# Side-chain preferences of a nanobody against ATP synthase F1 subunit epsilon

A leucine in a short loop marks the binding site on ATP synthase F1 subunit epsilon. Beside it, β-strands present a hydrophobic surface bordered by acidic residues. The binder considered here is a nanobody, and every structure and outcome described is a computational prediction, not a measurement.

Target sequence: MLVNIINLEKIIYSDETDEAVLPGREGQLTILPHHAPLITLLKKGKIKLRKKGEERLFEIDEGILEVNPKEVNILVTLPANAAH

Starting nanobody: QVQLVESGGALVQPGGSLRLSCAASGFTSSMSSMRWYRQAPGKEREWVAGILTAIGKTSYEDSVKGRFTISRDDARNTVYLQMNSLKPEDTAVYYCAKAEFSLGRRPTTYWGQGTQVTVSS

Here is the predicted structure of the unmutated complex.
Amino acid sequence: MLVNIINLEKIIYSDETDEAVLPGREGQLTILPHHAPLITLLKKGKIKLRKKGEERLFEIDEGILEVNPKEVNILVTLPANAAH
Amino acid sequence: QVQLVESGGALVQPGGSLRLSCAASGFTSSMSSMRWYRQAPGKEREWVAGILTAIGKTSYEDSVKGRFTISRDDARNTVYLQMNSLKPEDTAVYYCAKAEFSLGRRPTTYWGQGTQVTVSS
Repeated sequence: MLVNIINLEKIIYSDETDEAVLPGREGQLTILPHHAPLITLLKKGKIKLRKKGEERLFEIDEGILEVNPKEVNILVTLPANAAH
Repeated sequence: QVQLVESGGALVQPGGSLRLSCAASGFTSSMSSMRWYRQAPGKEREWVAGILTAIGKTSYEDSVKGRFTISRDDARNTVYLQMNSLKPEDTAVYYCAKAEFSLGRRPTTYWGQGTQVTVSS
């Protein structure tokens, strides 16, 4: 599945990804390919992305998750100390 | 597709105020980020402020915090940059930009043509 992460400054990530684990406002969310469409808010925490056994972590302050049939879109703000 | 038009740039004295506007056309989803950048002569373009349009969350570059405010008017599809307490170092061409998602494609950033802000006595 294509996963895109954008903050207020730049595009942080855009790649084919096997699994995304996100800090949903109402609890942890795991997004896999063919996940049902949804839009929800993200709270402070870490986004974990897995591609072919390799993991990436992104610390976020808050955000918005959109899952649609084509892609996973994540709009985030970063903690002050996590900005490049 | 998406077109951005900046306006409101002018010559002002130090300590003055301006409001920049960025009108967006070719509507995208609420899942977008609107941003202001500036470029002084001979320098690289730098990020100034941004807003996540769906929830109104804002962020600012440290040198403009407390002086600049980004806001939006959903009815006019317009994002504003209110600039107060302007300093000579704020002199630049100001650009708005929009990052948006296209189905099945990587995200795209659209840029306006810029508006000149000059702060001098």

Residues are numbered sequentially along each chain, without an antibody numbering scheme. In the starting design, binder Arg35, Trp47 and Leu52 surround that leucine, target Leu8, while CDR3 lies across the neighbouring strands. Each round applies its mutations to the running best and is judged against it.

## Round 1: R106H

Binder Arg106, in CDR3, rests against target Ser14 and hydrogen-bonds to its backbone. With histidine, the design ranks about the same, and the start remains the running best. His106 also touches and hydrogen-bonds to Ser14, which probably makes the exchange an even one.

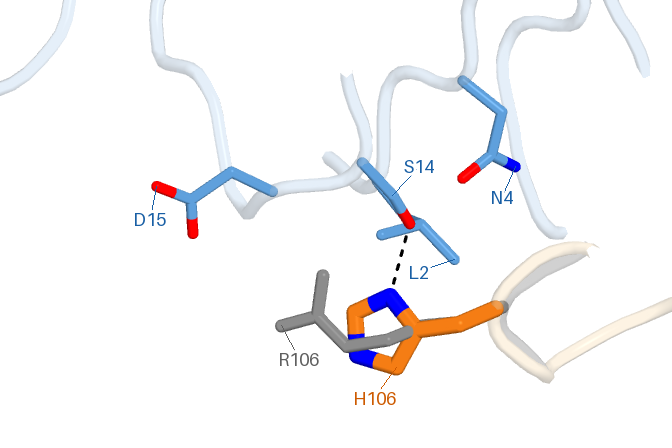
R106H near target Leu2, Asn4, Ser14 and Asp15, with the old side chain in gray, the new one in orange and target residues in blue. The close-ups each come from a single predicted structure, whose polar contacts are dashed; some don't hold up in repeat predictions, and the text doesn't count them.

## Round 2: S59R

Binder Ser59, in CDR2, only grazes target Leu8. The arginine variant ranks far higher and becomes the running best. Arg59 lies against Leu8, forms a salt bridge with target Asp61 and hydrogen-bonds to the backbone of target Leu78, while binder Lys57 gives up its own bridge to Asp61. Arginine's length seems to let it cover the leucine and still reach polar partners beyond.

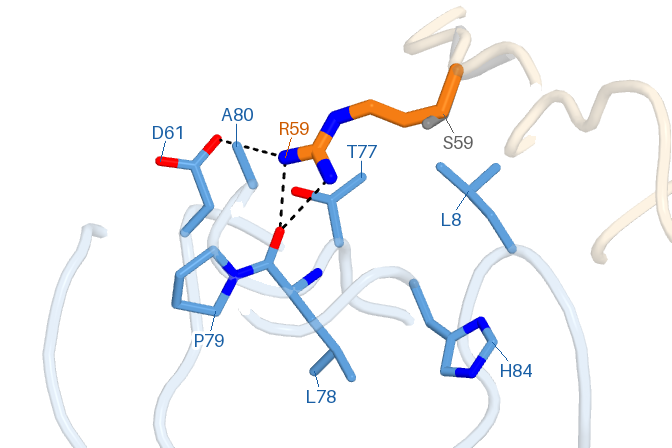
S59R with target Leu8, Asp61, Thr77 and Leu78.

## Round 3: K57S and L103R

Binder Lys57, in CDR2, contacts target Glu62 and Thr77, forming a salt bridge with the glutamate. Binder Leu103, in CDR3, leans on target Lys70. Together the mutations are expected to help, and both are carried forward. Ser57 hydrogen-bonds to Glu62, and Arg103 forms salt bridges with target Glu66 and Glu71. The new charge pairing is a plausible cause, but this round cannot separate the two mutations.

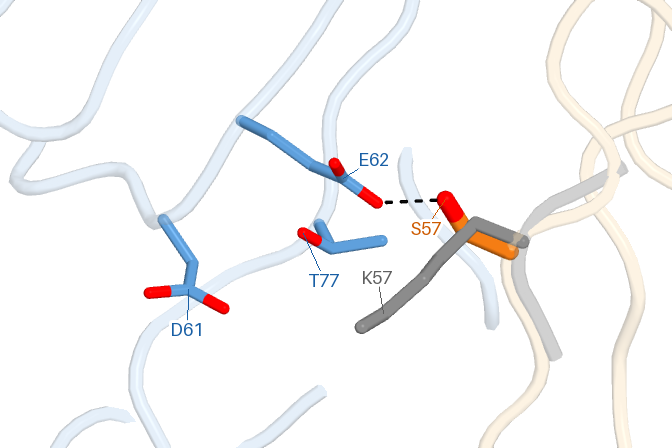
K57S beside target Asp61, Glu62 and Thr77.

## Round 4: G50F and L52H

In the binder's CDR2, Gly50 scarcely reaches target Leu8, while Leu52 nestles against target Leu8, Leu75, Val76 and Thr77. The double mutant underperforms badly in silico and is set aside. No reliable bound arrangement emerges, so its contacts cannot be read. A phenyl ring may crowd Leu8, histidine may be too polar for the hydrophobic patch, or both.

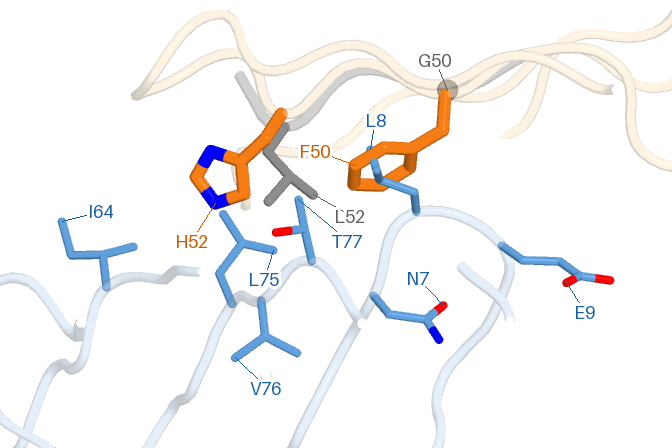
G50F and L52H laid onto the earlier design's pose, with target Leu8, Leu75, Val76 and Thr77.

## Round 5: T108V

Binder Thr108, in CDR3, makes only marginal contact with target Ile11. Valine leaves the ranking essentially unchanged and is not adopted. Its contact with Ile11 is just as slight, suggesting that the position is too peripheral for a swap of hydroxyl for methyl to matter.

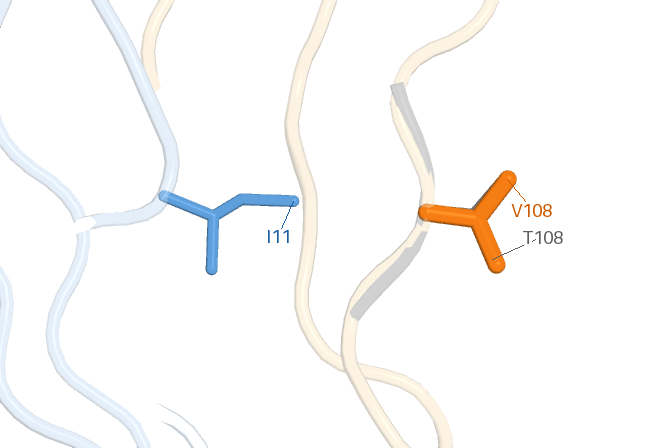
T108V next to target Ile11.

## Round 6: M31V and A54V

In the running best, Met31 of CDR1 lies across target Ile64, Glu66 and Leu75, and Ala54 of CDR2 also touches Ile64. The variant with two valines ranks lower and is dropped. Both valines meet Ile64, and Val31 keeps Leu75 but no longer reaches Glu66. Binder Ser33 also loses its hydrogen bond to target Asn7. Shorter reach at position 31 may contribute, although the effects of the two mutations are entangled here.

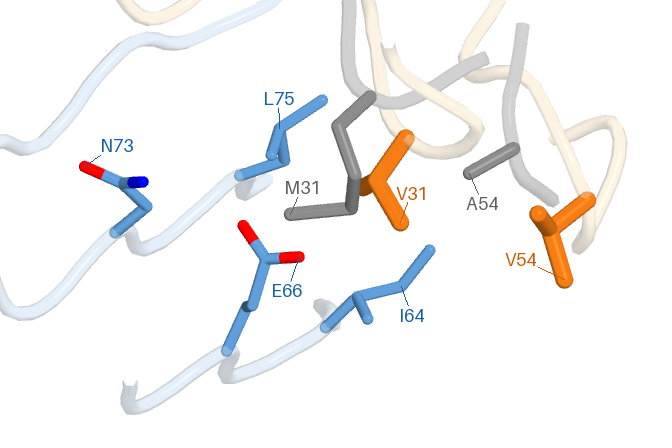
M31V and A54V with target Ile64, Glu66, Asn73 and Leu75.

## Round 7: R35K

Binder Arg35, in CDR1, runs along target Leu8, Glu9 and Lys10 and hydrogen-bonds to the backbone of Asn7 and Glu9. Lysine is expected to make little difference, so arginine stays. Lys35 engages only Glu9, but binder Ser33 gains a hydrogen bond to the backbone of target Leu8, which may offset the loss.

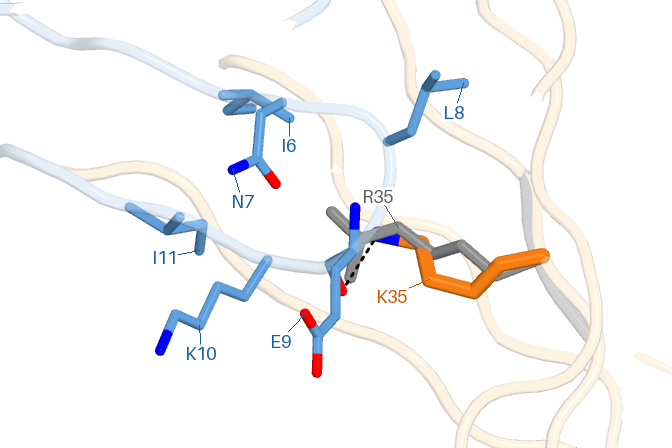
R35K alongside target residues Ile6 through Ile11.

## Round 8: R59S and F101L

Binder Arg59 engages target Leu8, Asp61 and Leu78, and Phe101, in CDR3, covers target Asn4, Ile6, Asn73, Ile74 and Leu75. Restoring serine at the first and placing leucine at the second is expected to hurt greatly, and neither is kept. The modelled complex is too uncertain to assign contacts. Round 2 suggests that losing Arg59 is costly, but the share due to Leu101 is unknown.

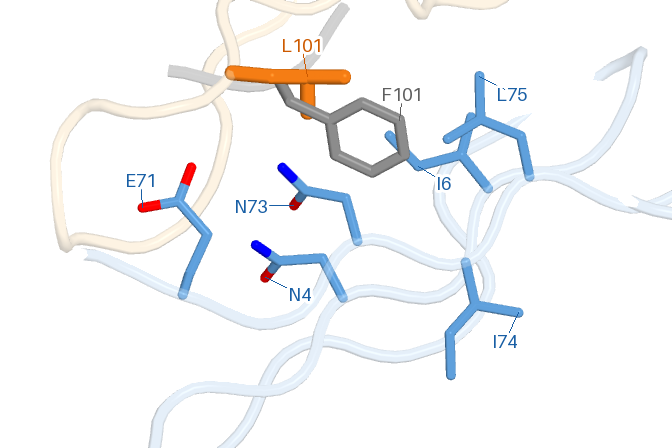
F101L with target Asn4, Ile6, Asn73, Ile74 and Leu75.

## Round 9: S33V

Binder Ser33, in CDR1, hydrogen-bonds to the backbone of target Asn7. Valine underperforms serine in silico, leaving the running best as it is. Val33 touches target Leu8 but has no hydroxyl to offer Asn7, and binder Leu52 loses contact with target Val76. The added nonpolar contact apparently does not repay the missing hydrogen bond.

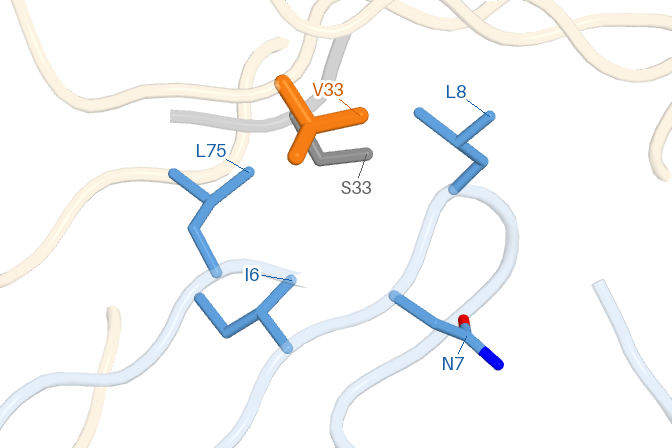
S33V near target Ile6, Asn7, Leu8 and Leu75.

## Round 10: S102R

Binder Ser102, in CDR3, just brushes target Glu71. The arginine variant outperforms the running best in silico and replaces it. Arg102 likewise makes little contact with Glu71. Meanwhile binder Arg103 loses its salt bridge to that glutamate, and binder Arg106 shifts its packing from target Ser14 to Leu2. These contacts do not explain the gain, though longer-range attraction to the acidic edge of the site is possible.

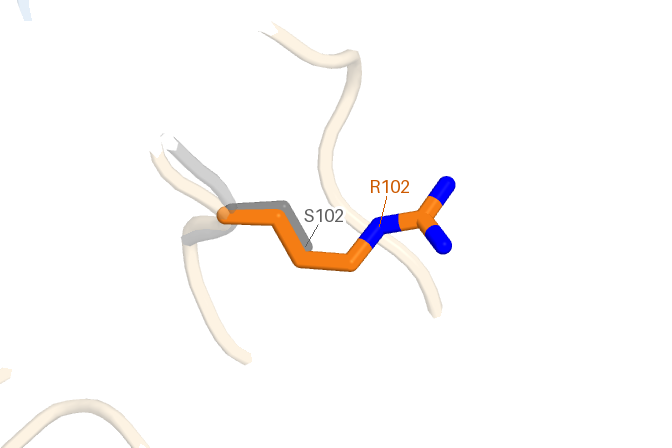
S102R, with no target residue close enough to be drawn.

## Round 11: L52F

Binder Leu52 sits against target Leu8, Leu75, Val76 and Thr77. Phenylalanine ranks lower, so leucine is retained. The ring touches the same residues, while nearby binder Ile55 loses contact with target Gly63. The contacts reveal little else, but a larger, flatter side chain may fit this space less comfortably.

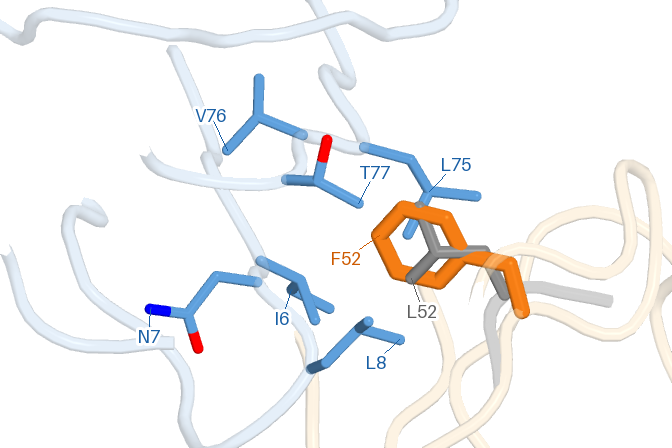
L52F among target Leu8, Leu75, Val76 and Thr77.

## Round 12: F101M and R106K

Binder Phe101 spans target Asn4, Ile6 and Asn73 through Leu75, while binder Arg106 touches target Leu2 and hydrogen-bonds to the Ser14 backbone. This pair ranks far lower and is discarded. Met101 keeps Ile6, Asn73 and Leu75 but misses Asn4 and Ile74. Lys106 preserves the hydrogen bond and rests on Ser14 in place of Leu2. Losing the broad aromatic face is a reasonable explanation, although a cost from lysine cannot be excluded.

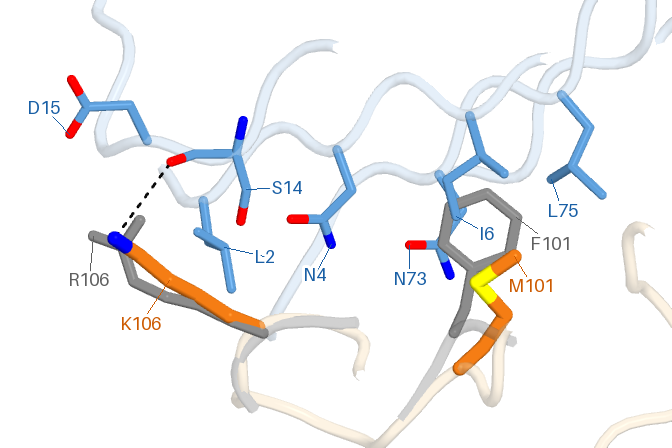
F101M and R106K with target Leu2, Asn4, Ile6, Ser14, Asn73 and Leu75.

## Round 13: G50L

Binder Gly50, which has no side chain, makes only glancing contact with target Leu8. Leucine here is expected to hurt severely, and glycine remains. As in round 4, the prediction yields no dependable placement of the nanobody. This time position 50 alone is changed, which suggests that the space left by glycine is needed to accommodate Leu8.

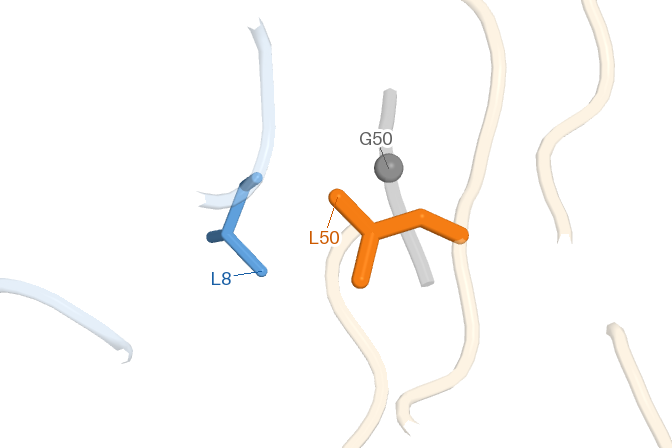
G50L beside target Leu8.

## Round 14: S33A and R103L

Binder Ser33 hydrogen-bonds to the backbone of target Asn7, whereas binder Arg103 by now hardly contacts target Glu71. The variant underperforms by a wide margin in silico and is not pursued. Ala33 only skims target Ile6, Asn7 and Leu75, and Leu103 returns to target Lys70. The lost hydrogen bond echoes round 9, but removing a positive charge near the glutamates could matter too.

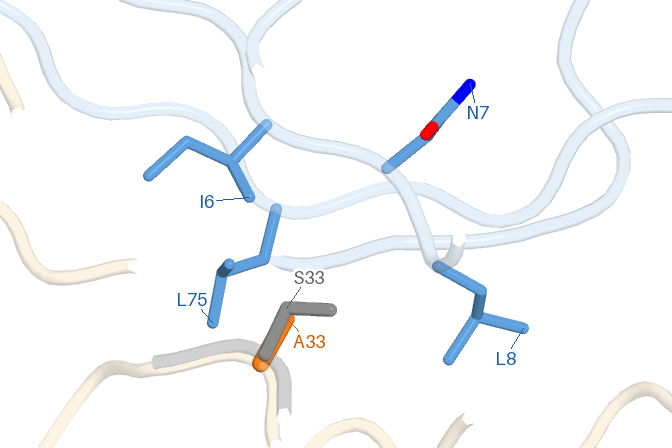
S33A with target Ile6, Asn7, Leu8 and Leu75.

## Round 15: F101H

The ring of binder Phe101 contacts hydrophobic Ile6, Ile74 and Leu75 on the target, as well as Asn4 and Asn73. With histidine the design ranks far lower, so phenylalanine stays. His101 touches and hydrogen-bonds to the asparagines but lets go of the hydrophobic residues. Polar bonds appear to be a poor substitute for nonpolar coverage of these strands.

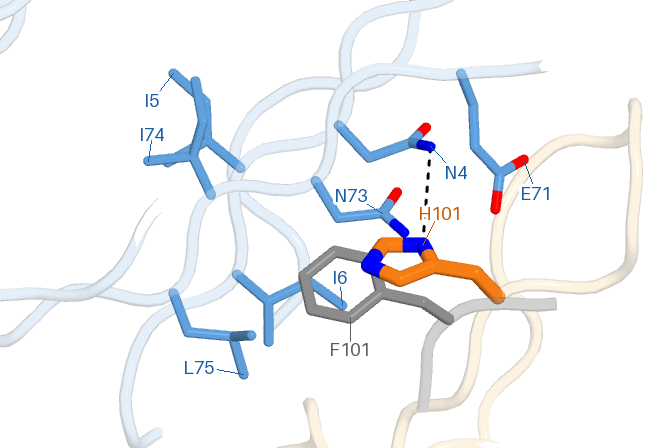
F101H with target Asn4, Ile6, Asn73, Ile74 and Leu75.

## Round 16: M31V

Binder Met31 now reaches target Ile64, Glu66 and Asn73. Valine, this time without A54V, is expected to hurt greatly and is rejected. Val31 touches only target Ile64 and Leu75. As in round 6, binder Ser33 loses its bond to target Asn7, and binder Phe101 loses target Ile74. The recurrence suggests that a short, branched residue here both sacrifices reach and unsettles its neighbours.

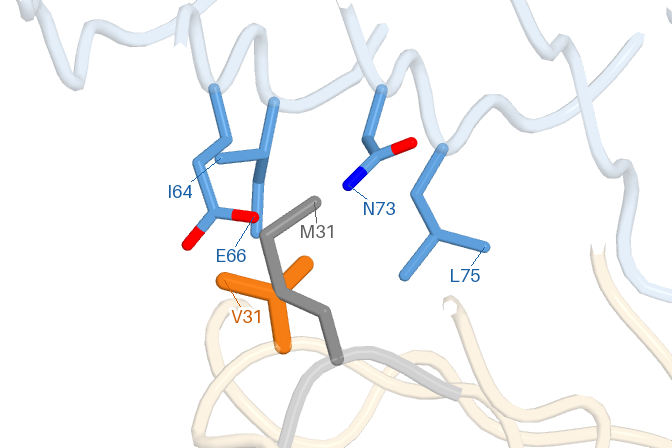
M31V near target Ile64, Glu66, Asn73 and Leu75.

## The design with K57S, S59R, S102R and L103R

The best design overall is the running best from round 10. It ranks far higher than the start, and its interface is predicted with confidence.

Final nanobody: QVQLVESGGALVQPGGSLRLSCAASGFTSSMSSMRWYRQAPGKEREWVAGILTAIGSTRYEDSVKGRFTISRDDARNTVYLQMNSLKPEDTAVYYCAKAEFRRGRRPTTYWGQGTQVTVSS

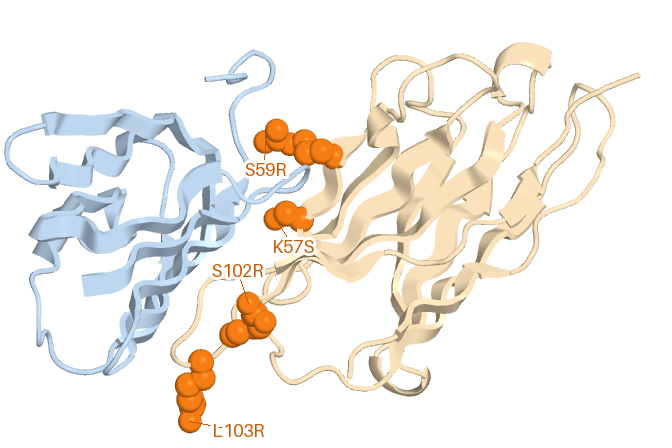
The whole final complex, with the target in pale blue, the binder in pale orange and the side chains that differ from the start as orange spheres.

## What this target wants from a binder

Around target Leu8, the predictions favor an enclosure of binder Trp47, Leu52 and Arg59, with Gly50 apparently leaving room. Arg59, which also reaches target Asp61 and Leu78, gives the largest predicted gain. Binder Ser33, Arg35, Tyr37 and Trp47 hydrogen-bond to the backbone of the Leu8 loop, and lysine is tolerated at position 35.

On the target's strands, the models prefer a broad, nonpolar ring at binder position 101 and a long, flexible methionine at 31. Near the acidic border they favor Arg102, for reasons the contacts leave open, and Ser57 with Arg103 as a pair. Histidine at 106 and valine at 108 are about neutral.

The predictions weigh against bulk at binder position 50, a ring at 52, valine at 31, loss of the hydroxyl at 33 and a polar ring at 101. Leucine and methionine at 101 also occur in poorly ranked designs, though only alongside another mutation.